Substitutions in a minibinder against phage tail assembly chaperone G

The target is phage tail assembly chaperone G from Planococcus.

Target sequence: MRKLVIRIYTEGKIKKFTAPRFVSWDTFNKTMVMQKEFDSDAPNEVVLPKCYPLVCSIFGHQFTVEQLEQGYDIKEILIKTSEALNYVISTADLSNRGEVVPFEGRRKRSSKTYINRG

Starting binder sequence: MSLEEKKEELRRKFEEKVEKARRMGVSEEELEELRRLLEEDLARAKSIGEAEILYMFKTNNVLLLIRAARADEAAEEARAAAQ

Here is the predicted structure of the unmutated complex.
């Protein structure tokens, strides 16, 4: 099973957080909304700020939006957001009702790997 | 609709996203790799729901590449304006 991890500089050091393995209805809805935002014609100035509350929600609010804004590299937020979207979708198990899907893309390979393999 | 008809629909939708990404400056190499990966996933999909999930994963990757390309364009414009 894949883990979603983020490292944030806060309180003078790097802290590591791991996303919970369950997905709330609220988090799932926010994920679907963000997916549509990424697909829209809205400029990045509108879309980028919306990444932060979504990431906080997916990580179970273990850190605040302010902590993420201040302690995470702005160049990495789009990649992390995309990784988080895929995490929510893969964790929700909506298509298989508890069945393990044979899916080669689920071997040990992060969402960043898919994004960065271009 | 049959599973194979759904897969063909998803391929068509994916190509629309690829065309958008190409217009936004995403490299053909990246788009061809994602296309190849999608075909591998769809070949293994055993249900319409599974095919839709796999399509969403690949579409999210295309959307990320579009957003990254727009960020690069904005940074280039800012550098040009500062000169």
């Amino acid at each position: 099973m894949r883990k979603l991890v983020i490292r944030i500089y806060t309180e003078g050091k790097i802290k590591k957080f791991t996303a919970p393995r369950f997905v709330s209805w609220d988090t799932f809805n926010k994920t679907m909304v963000m997916q549509k935002e990424f697909d829209s014609d809205a400029p990045n100035e509108v879309v980028l700020p919306k990444c932060y509350p979504l990431v906080c929600s997916i990580f179970g609010h273990q850190f605040t939006v302010e902590q993420l804004e201040q302690g995470y590299d702005i160049k990495e937020i789009l990649i992390k957001t995309s990784e988080a979207l895929n995490y929510v979708i893969s964790t929700a198990d909506l298509s298989n009702r508890g069945e393990v899907v044979p899916f080669e893309g689920r071997r040990k390979r992060s969402s960043k790997t898919y994004i960065n393999r271009g | 609709m049959s599973l194979e008809e759904k897969k063909e629909e998803l391929r068509r939708k994916f190509e629309e996203k690829v065309e958008k990404a190409r217009r936004m400056g995403v490299s053909e190499e990246e788009l061809e790799e994602l296309r190849r990966l999608l075909e591998e996933d769809l070949a293994r999909a055993k249900s319409i729901g599974e095919a839709e999930i796999l399509y969403m994963f690949k579409t999210n990757n295309v959307l990320l590449l579009i957003r990254a390309a727009r960020a690069d364009e904005a940074a280039e414009e800012a550098r040009a304006a500062a000169q």

All structures here are computer models, and the binding effects are predicted from them rather than measured.

The first step puts glutamate in place of Leu64, on the binder's third helix, and is predicted to be strongly deleterious. Leucine rests against target Leu78, Ile79 and Ser82, whereas the variant cannot be placed reliably. This largely nonpolar patch probably offers little compensation for stripping water from a carboxylate.

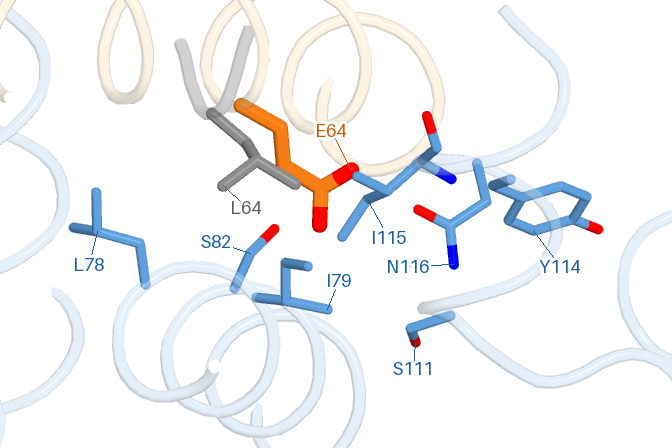
Glutamate (orange) in place of Leu64 (gray), overlaid on the earlier pose near target Leu78, Ile79 and Ser82 (blue). These views use one predicted model apiece and draw its polar contacts as dashes; only those that persist from model to model count as bonds in the text.

Lysine in place of Arg67, on the same helix, is also strongly disfavored. Arginine hydrogen-bonds to target Asn44 and the backbone of Glu37, Phe38, Ser40 and Ala42, while lying against Phe38, Val47 and Leu78. Lysine keeps the charge but yields no dependable pose, suggesting that the site needs arginine's broad array of hydrogen-bond donors.

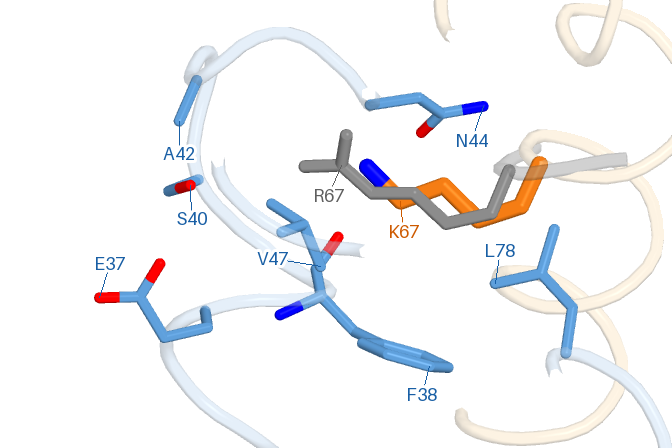
Lysine in place of Arg67, overlaid on the earlier pose near target Glu37, Phe38, Ser40 and Ala42.

Glutamate in place of Lys46, with tyrosine in place of Leu64, is predicted to be beneficial, and this design becomes the running best. Binder position 46, in a loop, makes no lasting contact before or after. Tyrosine still meets target Leu78, Ile79 and Ser82 in a shifted pose. It may fit that patch better, but the two effects cannot be separated.

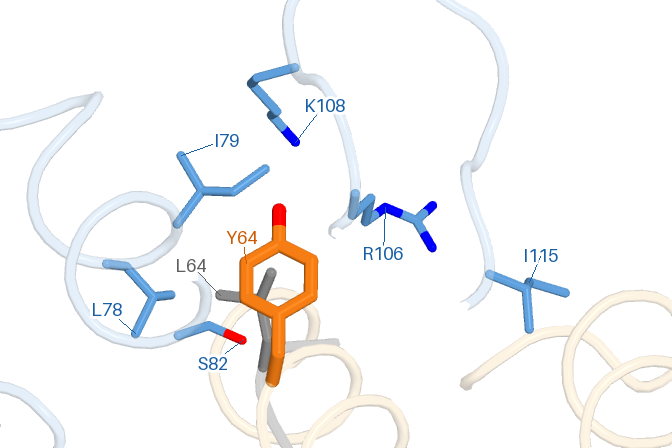
Tyrosine in place of Leu64, with target Leu78, Ile79 and Ser82.

Tyrosine in place of Phe57 and serine in place of Ala71, both on the third helix, are together disfavored. The ring keeps target Ile89 and Val101 but trades Ser90 for Asn86, and serine gains a hydrogen bond to target Asn44. As the pose shifts, binder Met56 leaves target Met32, so lost nonpolar packing may outweigh the new bond.

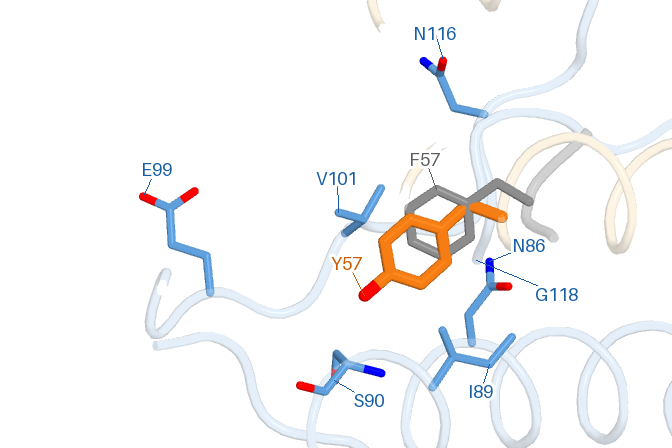
Tyrosine in place of Phe57, with target Asn86, Ile89, Ser90 and Val101.

The next step, glutamate in place of Asn61 on the third helix, is predicted to be strongly deleterious. Asparagine only grazes target Asn86 and Phe103, yet the variant has no convincing placement. Such light contacts do not explain so large an effect.

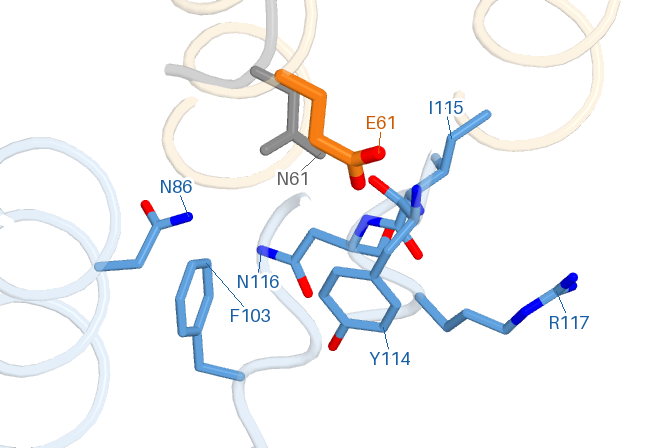
Glutamate in place of Asn61, overlaid on the earlier pose near target Asn86 and Phe103.

Glutamate in place of Lys17, leucine in place of Asp41 and valine in place of Met56, one on each helix, are strongly disfavored and leave the pose uncertain. Binder Lys17 ordinarily forms a salt bridge with target Asp39, binder Met56 touches target Met32 and Ile89, and binder Asp41 has no regular partner. Charge repulsion and valine's shorter reach could both contribute.

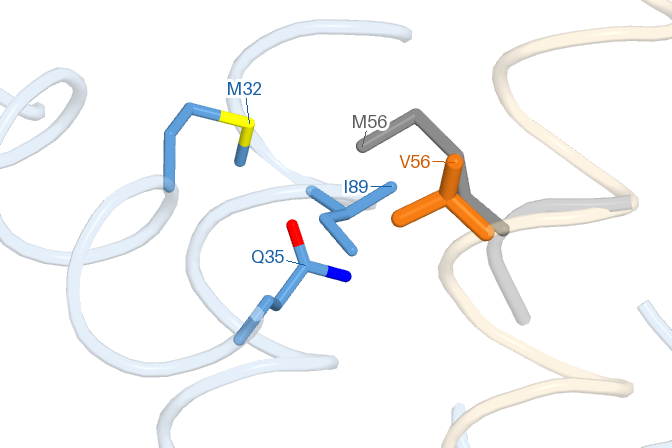
Valine in place of Met56, overlaid on the earlier pose near target Met32, Gln35 and Ile89.

With phenylalanine in place of Tyr64, the predicted effect is strongly deleterious. The pose shifts, but the ring still meets target Leu78, Ile79 and Ser82, and adds Tyr114. The hydroxyl appears to matter on this ring, although no hydrogen bond accounts for its value.

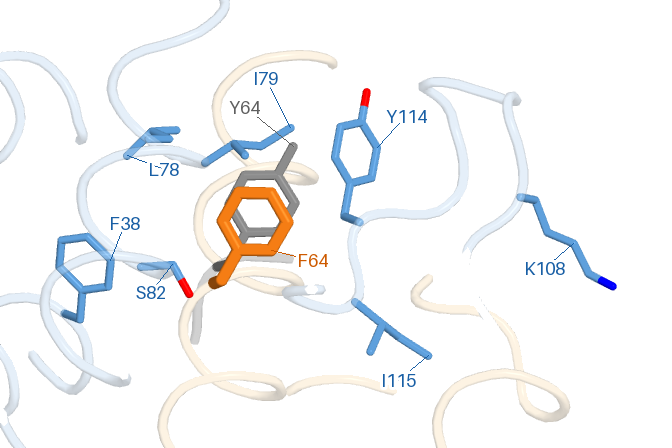
Phenylalanine in place of Tyr64, with target Leu78, Ile79, Ser82 and Tyr114.

Alanine in place of Tyr64 is disfavored by the calculation. The methyl group reaches only target Ile79, and in the shifted pose binder Lys17 and Lys20 lose some contact with target Asp39. Reduced packing may contribute, but size cannot be the whole explanation, since alanine costs less than phenylalanine.

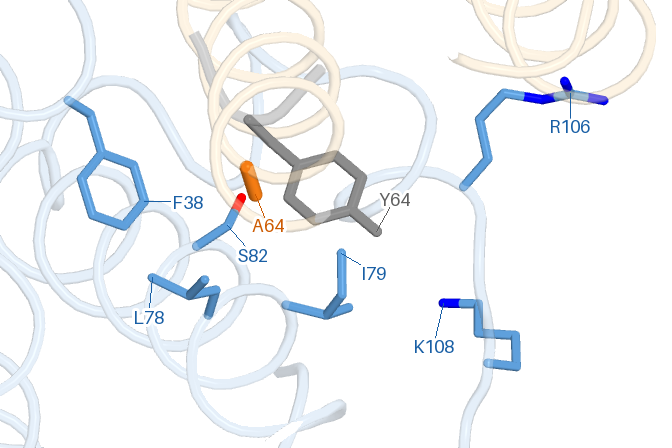
Alanine in place of Tyr64, with target Leu78, Ile79 and Ser82.

Histidine in place of Glu30, phenylalanine in place of Leu54 and tyrosine in place of Phe57 are predicted to be roughly neutral, and are not kept. Histidine, on the second helix, reaches target Thr113, and the new phenylalanine finds target Val101. Tyrosine exchanges target Ile89, Ser90 and Val101 for Asn86 and Phe103, so gains and losses may cancel.

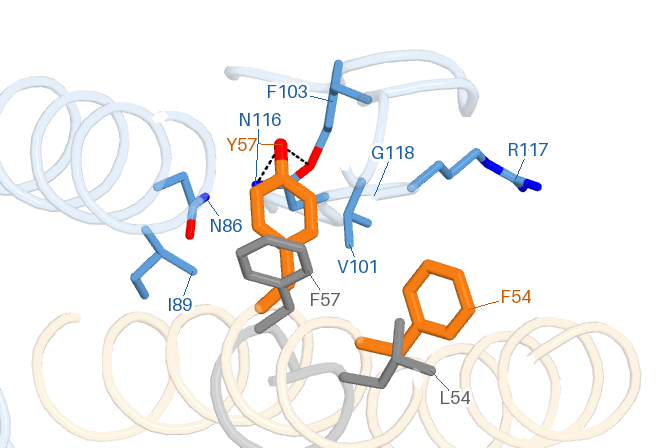
Tyrosine in place of Phe57 and phenylalanine in place of Leu54, with target Asn86, Ile89, Val101 and Phe103.

Methionine in place of Phe57 is favored and joins the running best. It keeps target Ile89 and Ser90, gives up Val101, and settles against Asn86, to which its backbone hydrogen-bonds. Binder Arg70 also engages more of the target loop from Ser40 to Ala42. A flexible nonpolar chain may let the helix seat better than a rigid ring does.

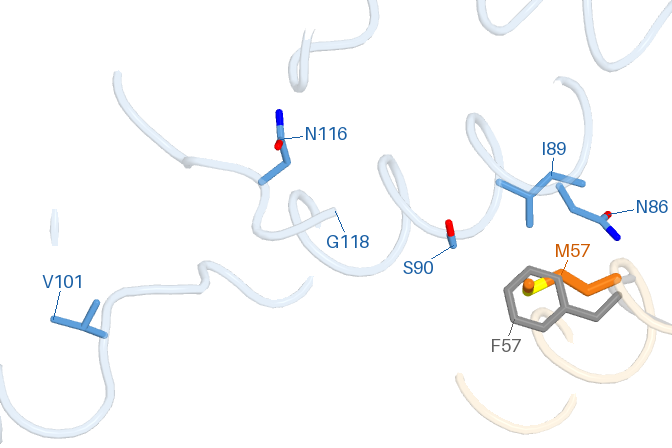
Methionine in place of Phe57, with target Asn86, Ile89 and Ser90.

A step combining glutamine in place of Met57, phenylalanine in place of Ala68 and glutamine in place of Arg70 is predicted to be deleterious. Binder Gln57 adds a hydrogen bond to the backbone of target Asn86 but loses Ser90, while binder position 68 still only brushes target Leu78. Removing Arg70 forfeits a salt bridge to target Asp41 and hydrogen bonds to that loop's backbone, a plausible part of the cost.

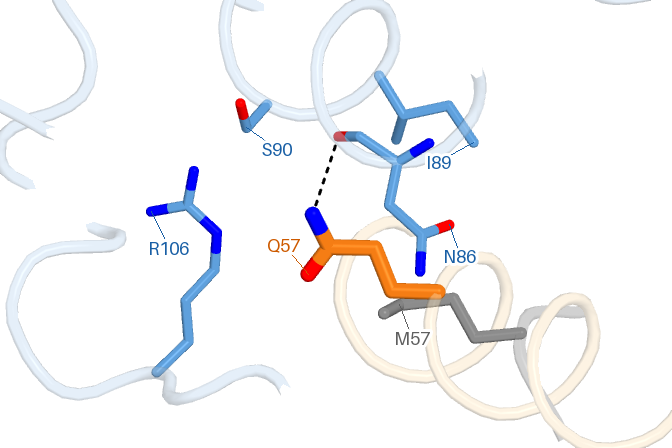
Glutamine in place of Met57, with target Asn86, Ile89 and Ser90.

Isoleucine in place of Lys17, lysine in place of Arg70 and asparagine in place of Ala71 are strongly disfavored. Isoleucine cannot form the salt bridge to target Asp39, and lysine merely skims the loop that arginine holds. Asparagine's new hydrogen bond to target Asn44 seems too little to compensate.

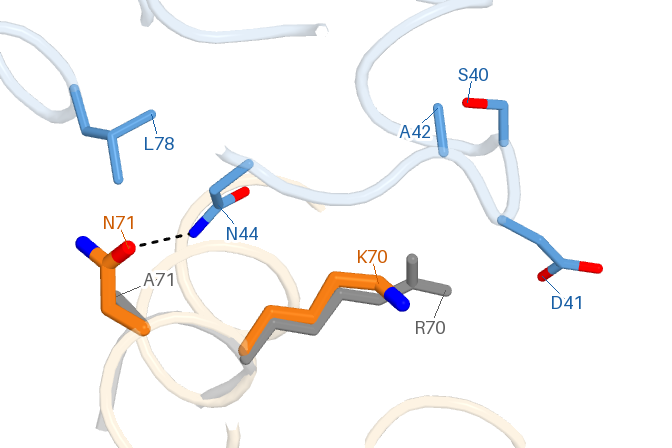
Lysine in place of Arg70 and asparagine in place of Ala71, with the old binder overlaid on the new pose near target Ser40, Asp41, Ala42 and Asn44.

For glutamate in place of Asn61, tryptophan in place of Arg67 and valine in place of Arg70, the predicted effect is strongly deleterious. The binder adopts a different pose, with tryptophan against target Leu78, Ile79 and Ser82, glutamate paired with target Arg106, and valine unengaged. These contacts probably cannot replace the hydrogen bonds of the two arginines.

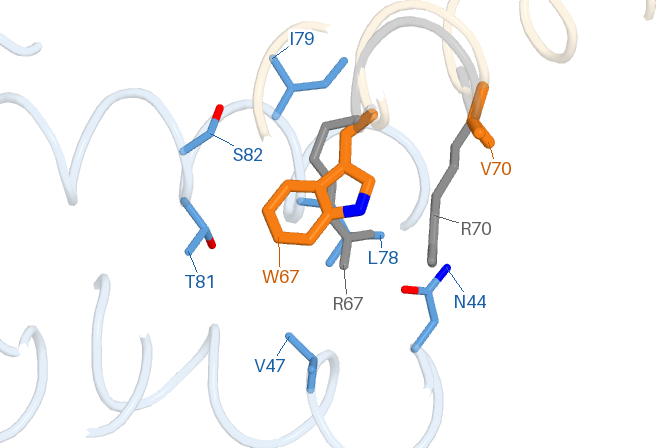
Tryptophan in place of Arg67 and valine in place of Arg70, with the old binder overlaid on the new pose near target Asn44, Leu78, Ile79 and Ser82.

Arginine in place of Ile53, glutamate in place of Asn61 and alanine in place of Leu63, all on the third helix, are predicted to be beneficial and enter the running best. Arginine keeps target Ile89 but loses Asp93, so no salt bridge there explains the gain. Glutamate gives up a hydrogen bond to target Asn86, and alanine retains target Phe38 while releasing Asp39.

Elsewhere, binder Lys20 pairs with target Asp41, binder Met56 reaches target Gln35, and binder Tyr64 trades target Ser82 for Phe38, although binder Arg70 loses some hydrogen bonds. The smaller alanine may make room around Phe38, but no substitution can be credited alone. Glutamate at 61, strongly disfavored by itself earlier, seems to depend on its surroundings.

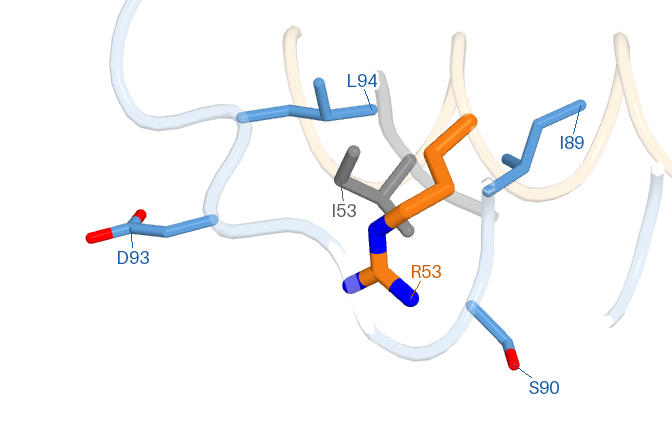
Arginine in place of Ile53, with target Ile89, Ser90 and Asp93.

Leucine in place of Glu61 is strongly disfavored by the calculation. Both side chains sit at the fringe of target Ser82 and Asn86, but the pose shifts and target Lys75 loses its packing with binder Ala68 and its salt bridge with binder Asp72. The cost may therefore arise farther along the helix.

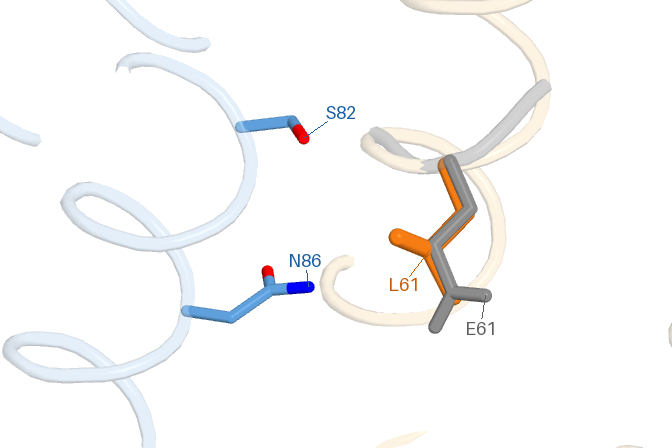
Leucine in place of Glu61, with target Ser82 and Asn86.

Glycine in place of Lys17, with tyrosine in place of Met57, is predicted to be strongly deleterious, and no reliable complex emerges. Glycine removes the charge that pairs with target Asp39 and may loosen the binder's first helix. Tyrosine may also fit less readily than methionine against target Asn86, Ile89 and Ser90.

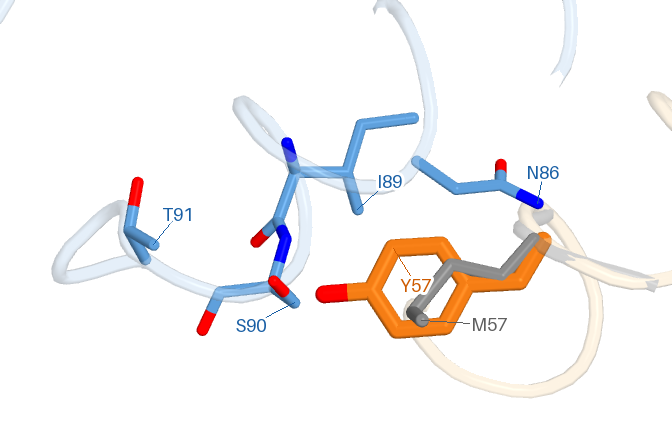
Tyrosine in place of Met57, overlaid on the earlier pose near target Asn86, Ile89 and Ser90.

The best design overall carries Glu46, Arg53, Met57, Glu61, Ala63 and Tyr64. It is strongly favored over the start, and its interface is modelled with confidence.

Final binder sequence: MSLEEKKEELRRKFEEKVEKARRMGVSEEELEELRRLLEEDLARAESIGEAERLYMMKTNEVAYLIRAARADEAAEEARAAAQ

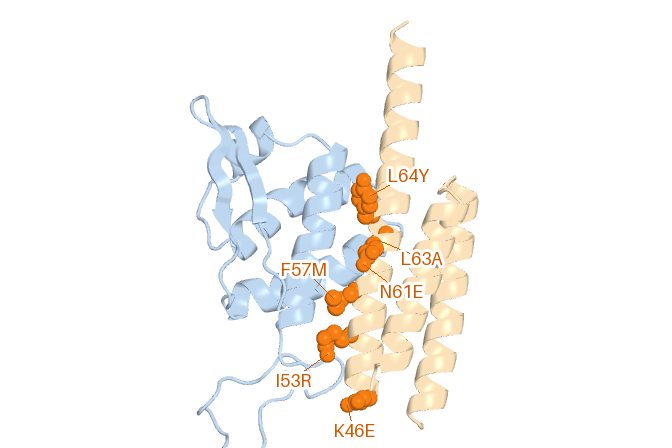
The final complex, with the target pale blue, the binder pale orange and side chains that differ from the start as orange spheres.

The predictions favor an interface carried by the binder's third helix. Arginine suits positions 67 and 70, donating hydrogen bonds to the target backbone in and beside the Ser40 to Ala42 loop. Tyrosine suits position 64, against target Phe38, Leu78 and Ile79, and methionine suits 57, against target Asn86, Ile89 and Ser90. The favored design also keeps Met56 against target Met32 and Ile89, and Asn60, never varied, hydrogen-bonded to target Gln35 and Asn86. Complementary charges surround these contacts, with binder Lys17, Lys20 and Asp72 meeting target Asp39, Asp41 and Lys75, respectively.

The calculations argue against lysine at binder position 67, against glutamate, phenylalanine or alanine at 64, and against leucine at 61, where glutamate is favored only alongside other substitutions. Every combination that removes Lys17 or Arg70 is also disfavored, so the predictions support keeping both facing the target's acidic residues.